Side chain changes in a minibinder for flagellar protein FliT

The target is flagellar protein FliT from Ferrimonas: MNQNQLNQVSQRISELLKEIEQADVEHRDPLLSQLDEQIKARKACLSELLTTELAKDPNWLRLQLDISRALAAQAKAELAKQQQQLGGYRKGRKQVSVYQNIELGK

The starting binder is: SEEEDIEEAEELLEETEELMDVLQELLDSGDDDSEEKIEMLIILWAIVFFGVLIVLEIIIRRRRRRNRQ

The two are predicted to dock like this:
Amino acid sequence: MNQNQLNQVSQRISELLKEIEQADVEHRDPLLSQLDEQIKARKACLSELLTTELAKDPNWLRLQLDISRALAAQAKAELAKQQQQLGGYRKGRKQVSVYQNIELGK
Amino acid sequence: SEEEDIEEAEELLEETEELMDVLQELLDSGDDDSEEKIEMLIILWAIVFFGVLIVLEIIIRRRRRRNRQ
């Protein structure tokens, strides 16, 4: 078990997310495979650390929370991009469409 | 479908971000207290850290489907 390994894997995930956004189709598949491997490695590291005294250390938890917020921000940006590509760009429309379902001429 | 995957990931991410805020508050609220607080911290960070990874896995699956199309 190694907290440095967890931090290194997390950094690599962040780097891969950036590289995937710039890659063309041929270069993207190897990057996605690497990203999948790093996510599995991060899961393994976290599972191992759950059983240690490190899981109770507030300073370590603050560091890991900061890292997780950064990864979440990158994931959020990616999800917003994918949603935009699906053509749902009028982004509050779910709530407008609720009352747009009131048919005219009822 | 693609739209359902994206919406699921967005909902999971929002829930995870809310739990990050709860975890931050718990860390900021003070010193070591009871074993009950420590157990809550462990549960919360496990949910938060694994939740982010699940979102990333959904993103990968979406990207791989598009690459194969």

All structures and outcomes here are computed predictions, with no experimental confirmation.

Does the L53->K variant bind more tightly or more loosely than the template, meaning the best design so far? Far more loosely, the prediction says. Binder L53, on the second helix, rests against target I39, R42 and K43, whereas the lysine variant cannot be placed reliably on the target. A likely reason is that the change removes a nonpolar contact and brings a positive charge close to two others.

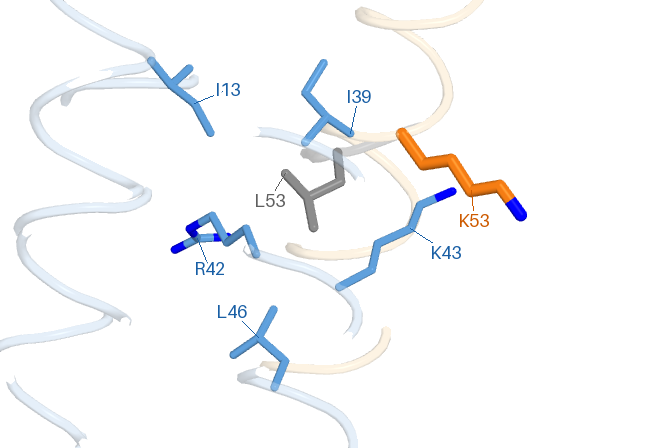
L53->K near target I39, R42 and K43, with the old side chain gray, the new one orange and target residues blue. Here and below, any dashes link polar atoms that lie close in one sampled model; the text goes by what most predictions agree on, which may be fewer bonds.

How does L27->F affect the favorability of binding? Predicted favorability drops sharply. Binder L27, on the first helix, lies against target P58, L61 and R62 and makes a backbone hydrogen bond with that arginine. With phenylalanine, no dependable bound arrangement emerges, which suggests that the ring is too bulky for this spot.

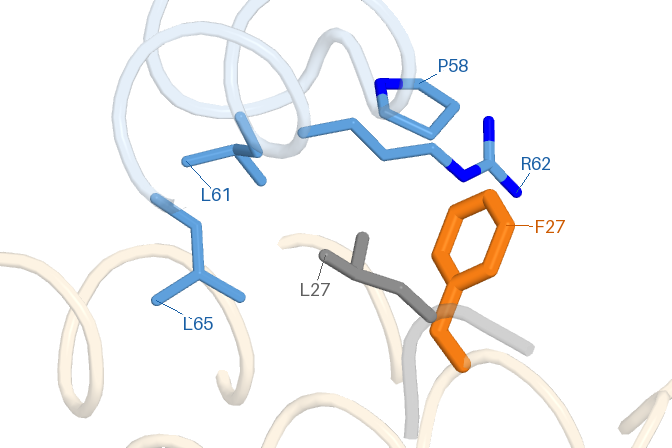
L27->F beside target P58, L61, R62 and L65.

True or false: I59->M weakens binding? True, and by a large predicted margin. Binder I59, on the second helix, touches target A75, E78 and L79, while the methionine variant has no trustworthy placement. A longer, more flexible side chain may fit poorly where a compact, branched one sits.

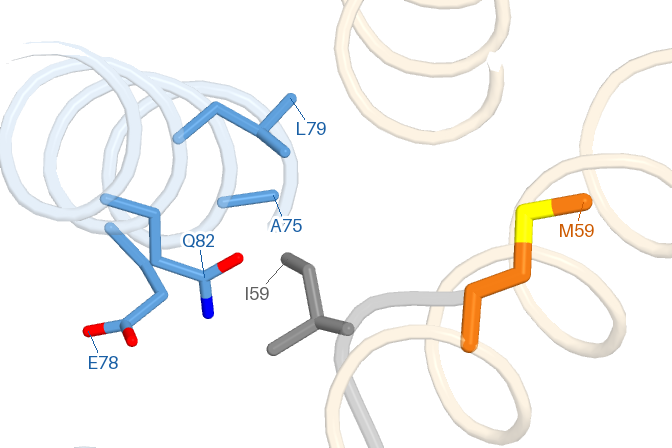
I59->M with target A75, E78, L79 and Q82.

Tighter or looser binding after L23->E? Much looser, as modelled. Binder L23, on the first helix, meets target L65, and with glutamate it becomes unclear how the two proteins sit together. The probable cost is that of taking a charged group out of water and setting it against a leucine.

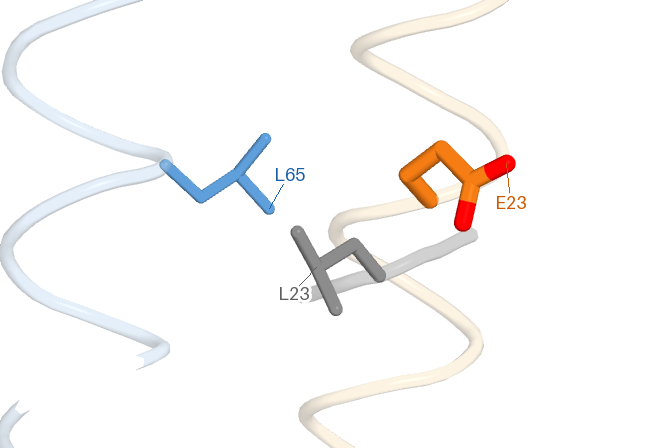
L23->E next to target L65.

Does the L23->F variant hold the target more tightly or more loosely than the template? Neither; it is predicted to bind about as well. Phenylalanine keeps leucine's contact with target L65 and also reaches L61, while binder F49 shifts from target Q64, L65 and S68 toward R42. Position 23 seems to tolerate extra nonpolar bulk better than a negative charge. The starting design remains the template.

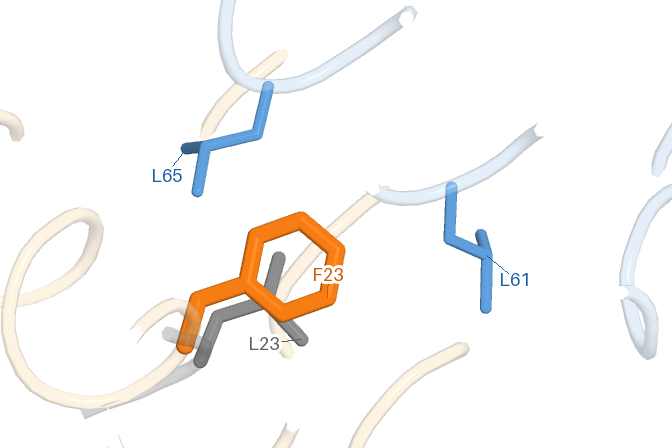
L23->F beside target L61 and L65.

What does R63->L do to the favorability of binding? It goes up in the prediction, and this variant becomes the template. Binder R63, late in the second helix, forms salt bridges with target E21 and E78, but also sits near the positive R28 and K81. Leucine drops all these charge interactions and keeps the contact with target L32. Relief from repulsion may outweigh the lost salt bridges, though binder W45 and F49 also change contacts, with F49 turning toward target L6 and R42.

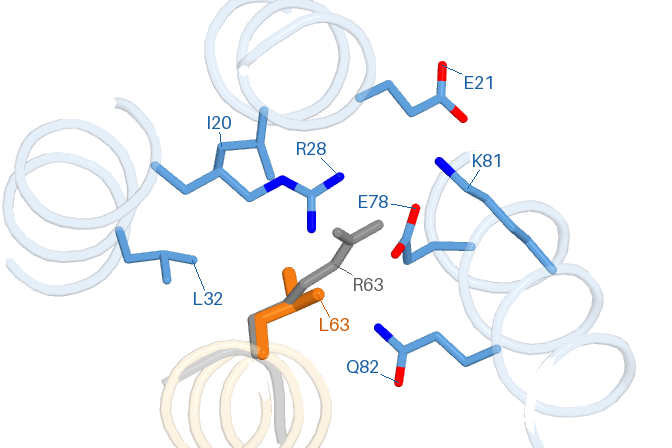
R63->L among target E21, R28, L32, E78 and K81.

True or false: R62->I makes a weaker binder? False; predicted binding is stronger, and the change joins R63->L in the template. Binder R62, on the second helix, only grazes target Q82 and L86, whereas isoleucine settles against Q82. Binder R66 and N67 gain hydrogen bonds to target Q82 and D29, respectively, while binder R64 loses one to target S33. The compact nonpolar side chain may help seat this end of the helix.

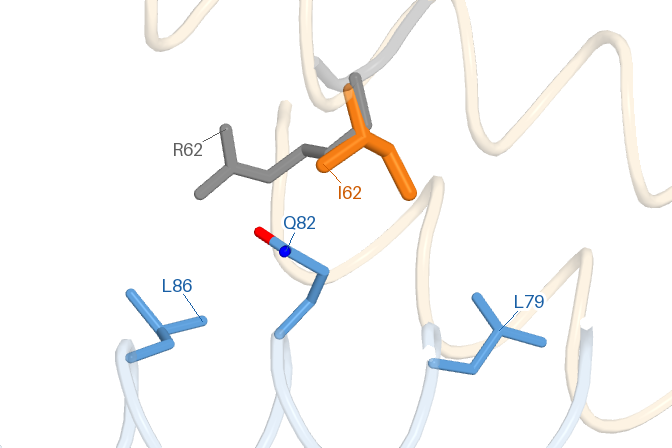
Binder R62->I with target L79, Q82 and L86.

Is binding tighter or looser after I59->V? Neither, really, in the prediction, so the template keeps isoleucine. Valine retains the contact with target L79 but gives up A75 and E78, and binder L63 now touches that glutamate. Set beside the methionine result, this suggests that a short, branched shape matters more here than keeping every contact.

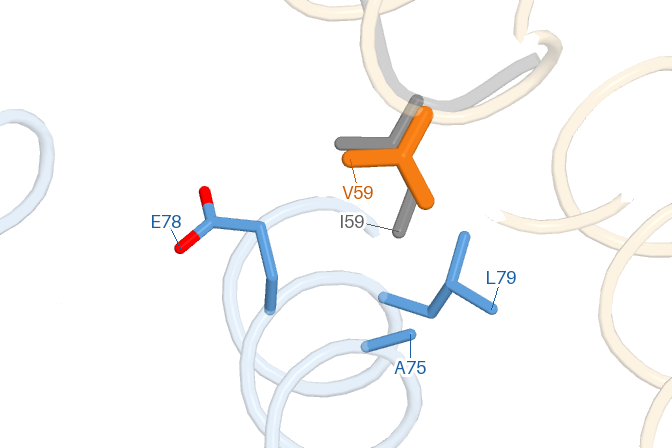
I59->V facing target A75, E78 and L79.

Would the I42->L variant bind more tightly or more loosely than the template? It is expected to bind about equally well, and it is not kept. Binder I42, early in the second helix, touches target A55, and leucine touches both A55 and L50. These side chains have the same size and similar chemistry, so either appears to suit this nonpolar patch.

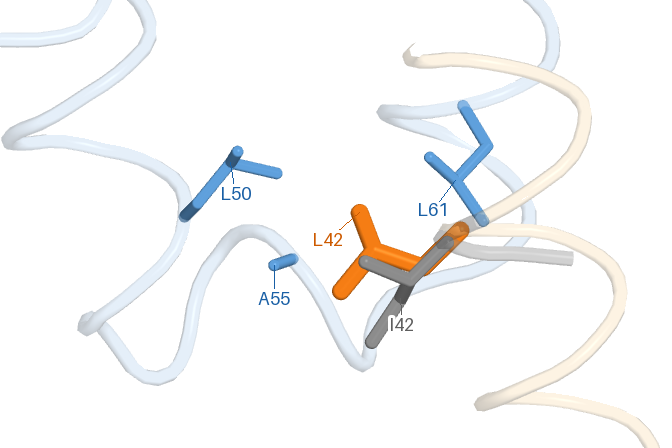
I42->L near target L50, A55 and L61.

How does the favorability of binding respond to D28->N? It is essentially unaffected in the prediction, and the template keeps aspartate. Binder D28, on the first helix, forms a salt bridge with target R62, and asparagine makes a hydrogen bond to the same residue. A neutral polar partner seems to serve this arginine about as well as a charged one.

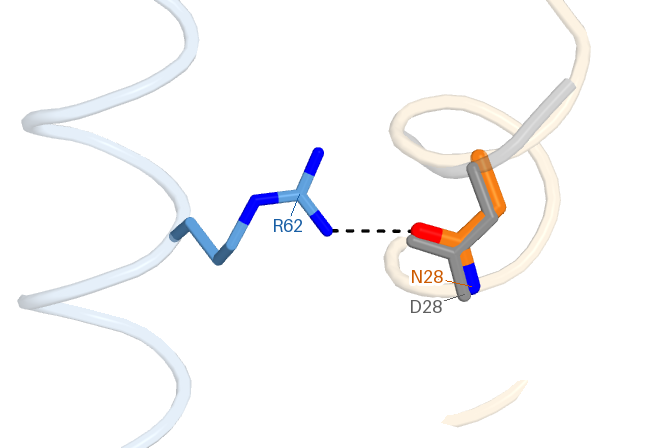
D28->N next to target R62.

True or false: L27->Q loosens the binder's hold? False; modelled binding barely shifts, and leucine stays. Where leucine sits firmly against target P58, L61 and R62, glutamine only brushes them and L65. Binder Q24 gains a hydrogen bond to target R69, which may compensate. Position 27 apparently copes with lighter contact more easily than with a rigid phenylalanine ring.

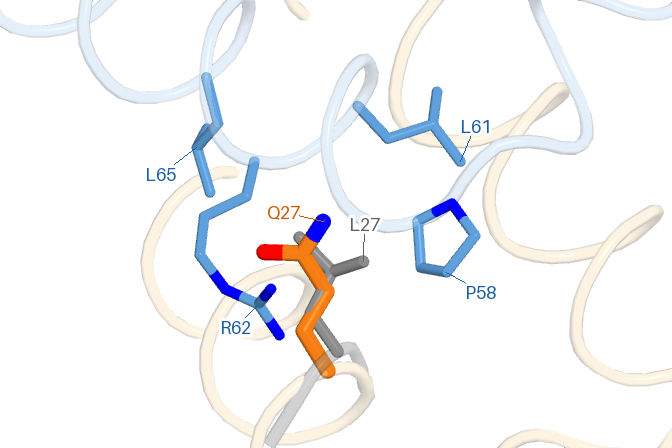
L27->Q with target P58, L61, R62 and L65.

Tighter or looser after A9->Y? Far looser, by prediction, so alanine stays. Binder A9, early in the first helix, touches target L79, and tyrosine adds K76. However, binder I6 loses target Q82 and Q83, and binder L13 loses target A72. The large ring probably props this stretch of helix away from the target, gaining a contact at its neighbors' expense.

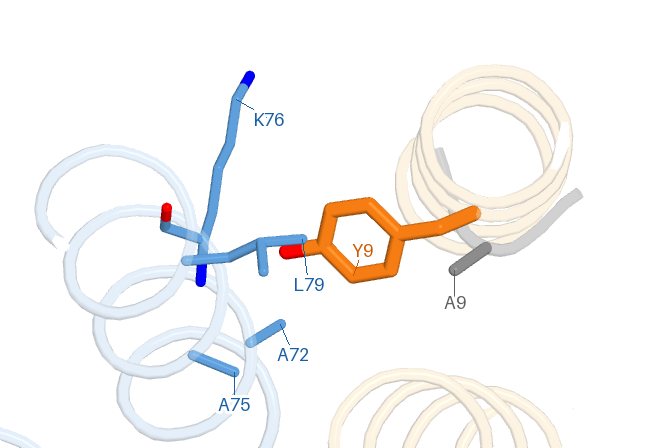
A9->Y among target A72, A75, K76 and L79.

Does the N67->S variant grip more tightly or more loosely than the template? Neither; computed binding is about the same, and asparagine is retained. Near the binder's C terminus, N67 leans on target R28 and hydrogen bonds to D29. Serine hydrogen bonds to both, so either small polar side chain seems adequate here.

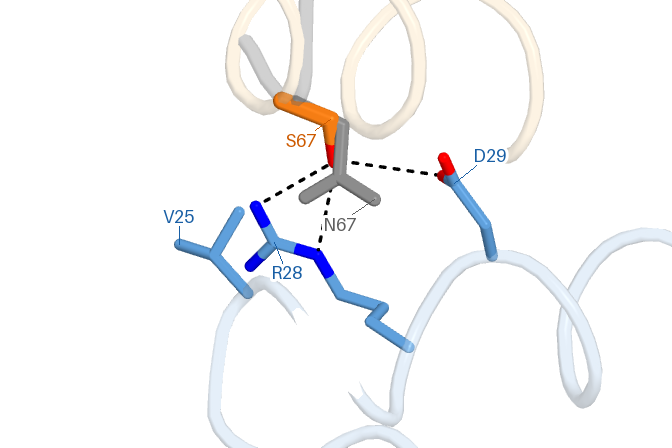
N67->S near target V25, R28 and D29.

How is the favorability of binding affected by E3->Y? Hardly at all, as modelled, and the template stands. Binder E3, near the N terminus, rests on target L86, and tyrosine does the same. The ring finds no additional partner, which may be why it brings no clear benefit.

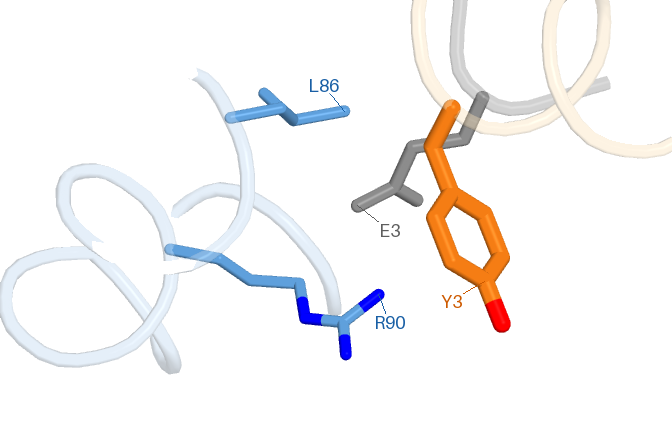
E3->Y beside target L86 and R90.

True or false: L13->D weakens binding? True; predicted binding is far weaker, and leucine stays. Binder L13, on the first helix, lies against target A72 and K76, while aspartate keeps only K76. A negative charge might look attractive beside lysine, but the short, polar side chain probably cannot replace leucine's nonpolar cover over A72.

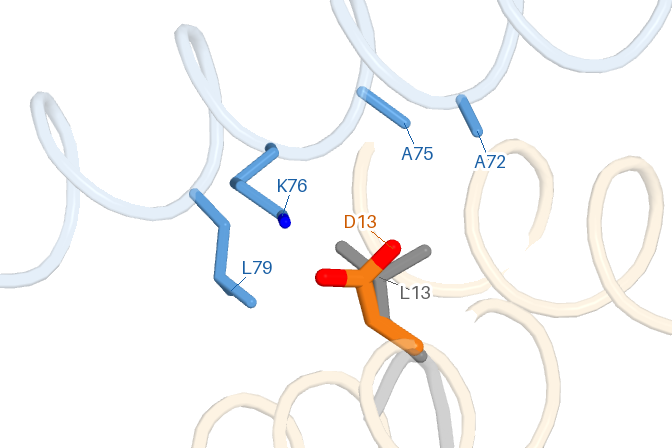
L13->D with target A72, A75, K76 and L79.

Is binding tighter or looser after W45->A? Much tighter in the prediction, and this variant becomes the template. Binder W45, on the second helix, contacts target L46, L50, W60, L61 and Q64, whereas alanine scarcely reaches L61. With the tryptophan gone, binder F49 leaves target L6 and R42 and settles against L61, Q64 and L65. A plausible reading is that tryptophan crowds the interface despite its many contacts, and that removing it lets the neighboring phenylalanine fit better.

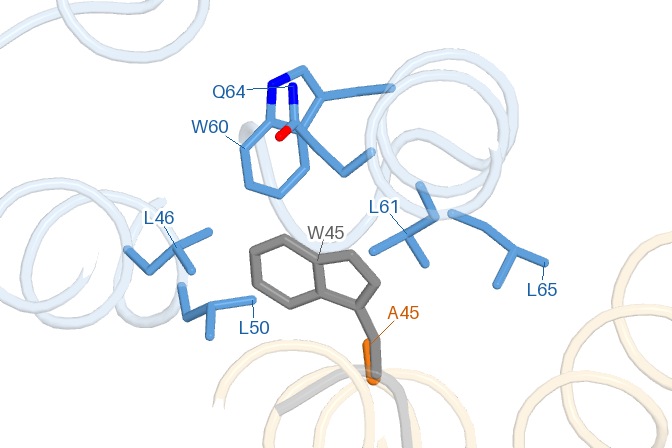
W45->A among target L46, L50, W60, L61, Q64 and L65.

Does the Q24->Y variant bind more tightly or more loosely than the template? Neither; its predicted binding is similar, and glutamine stays. Binder Q24, on the first helix, touches target L65. Tyrosine also lies against target R62 and R69 and hydrogen bonds to D66 and R69. In exchange, binder D21 loses its salt bridge to target R69, and binder M20 and L27 lose their backbone hydrogen bonds with the two arginines. The gains and losses appear to cancel.

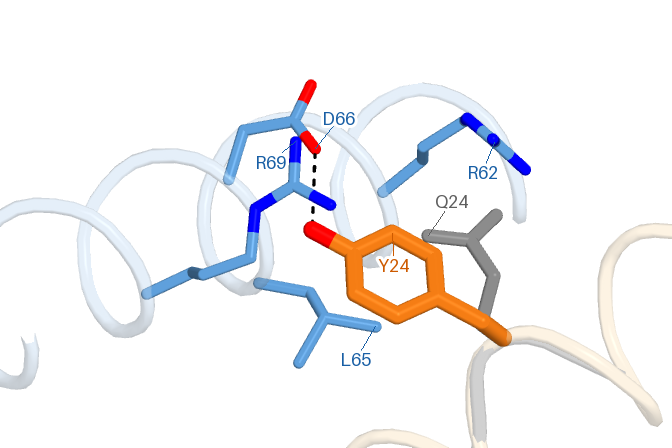
Q24->Y facing target R62, L65, D66 and R69.

What happens to the favorability of binding when E3->Y is made on the template that carries W45->A? It stays about level in the prediction, and the change is not kept. Binder E3 now touches target L86 and R90 and forms a salt bridge with the arginine. Tyrosine keeps both contacts without the salt bridge, suggesting that this charge pair at the edge of the interface is dispensable.

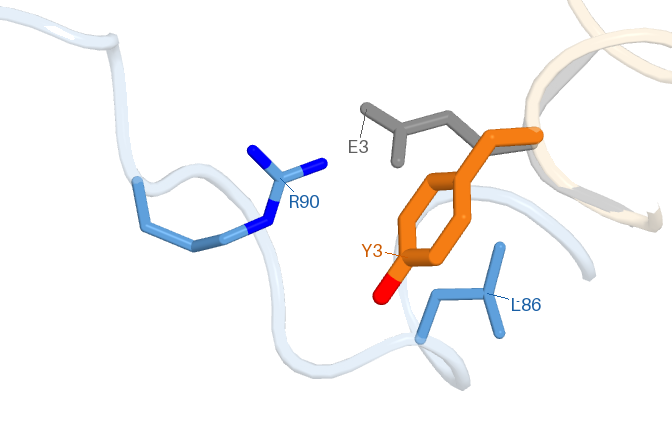
E3->Y with target L86 and R90.

The best design overall carries R63->L, R62->I and W45->A, and is predicted to bind far better than the start: SEEEDIEEAEELLEETEELMDVLQELLDSGDDDSEEKIEMLIILAAIVFFGVLIVLEIIIRILRRRNRQ

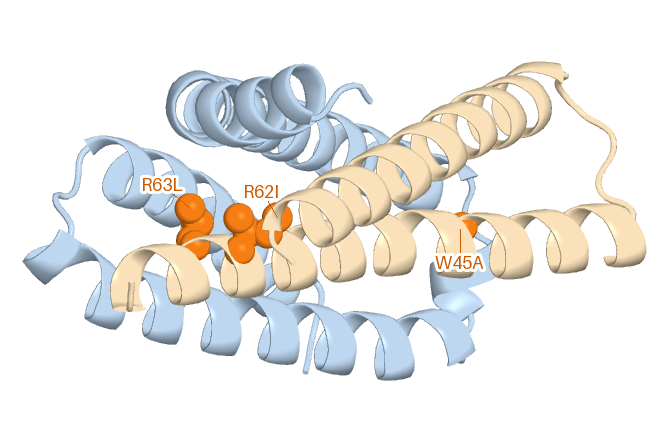
The whole final complex, with the target pale blue, the binder pale orange and the side chains that differ from the start as orange spheres.

Against this target, the predictions favor a nonpolar face spread over both binder helices, with each side chain sized to its place. Leucine suits binder position 13 against target A72 and K76, and position 53 against target I39, R42 and K43. Position 23 takes leucine or phenylalanine against target L65, and position 59 takes isoleucine or valine against target L79. Alanine is favored at 9 and at 45, where it seems to leave room for neighbors such as binder F49. Isoleucine at 62 and leucine at 63, facing target Q82 and L32 respectively, are preferred to arginine.

There is more latitude at binder positions 3, 24, 28, 42 and 67, where the alternatives tried make little predicted difference, and position 27 accepts leucine or glutamine. The predictions argue against aspartate at 13, glutamate at 23, lysine at 53 and methionine at 59. They also disfavor the large rings tried at 9, 27 and 45, even where a ring touches more of the target than the smaller side chain does.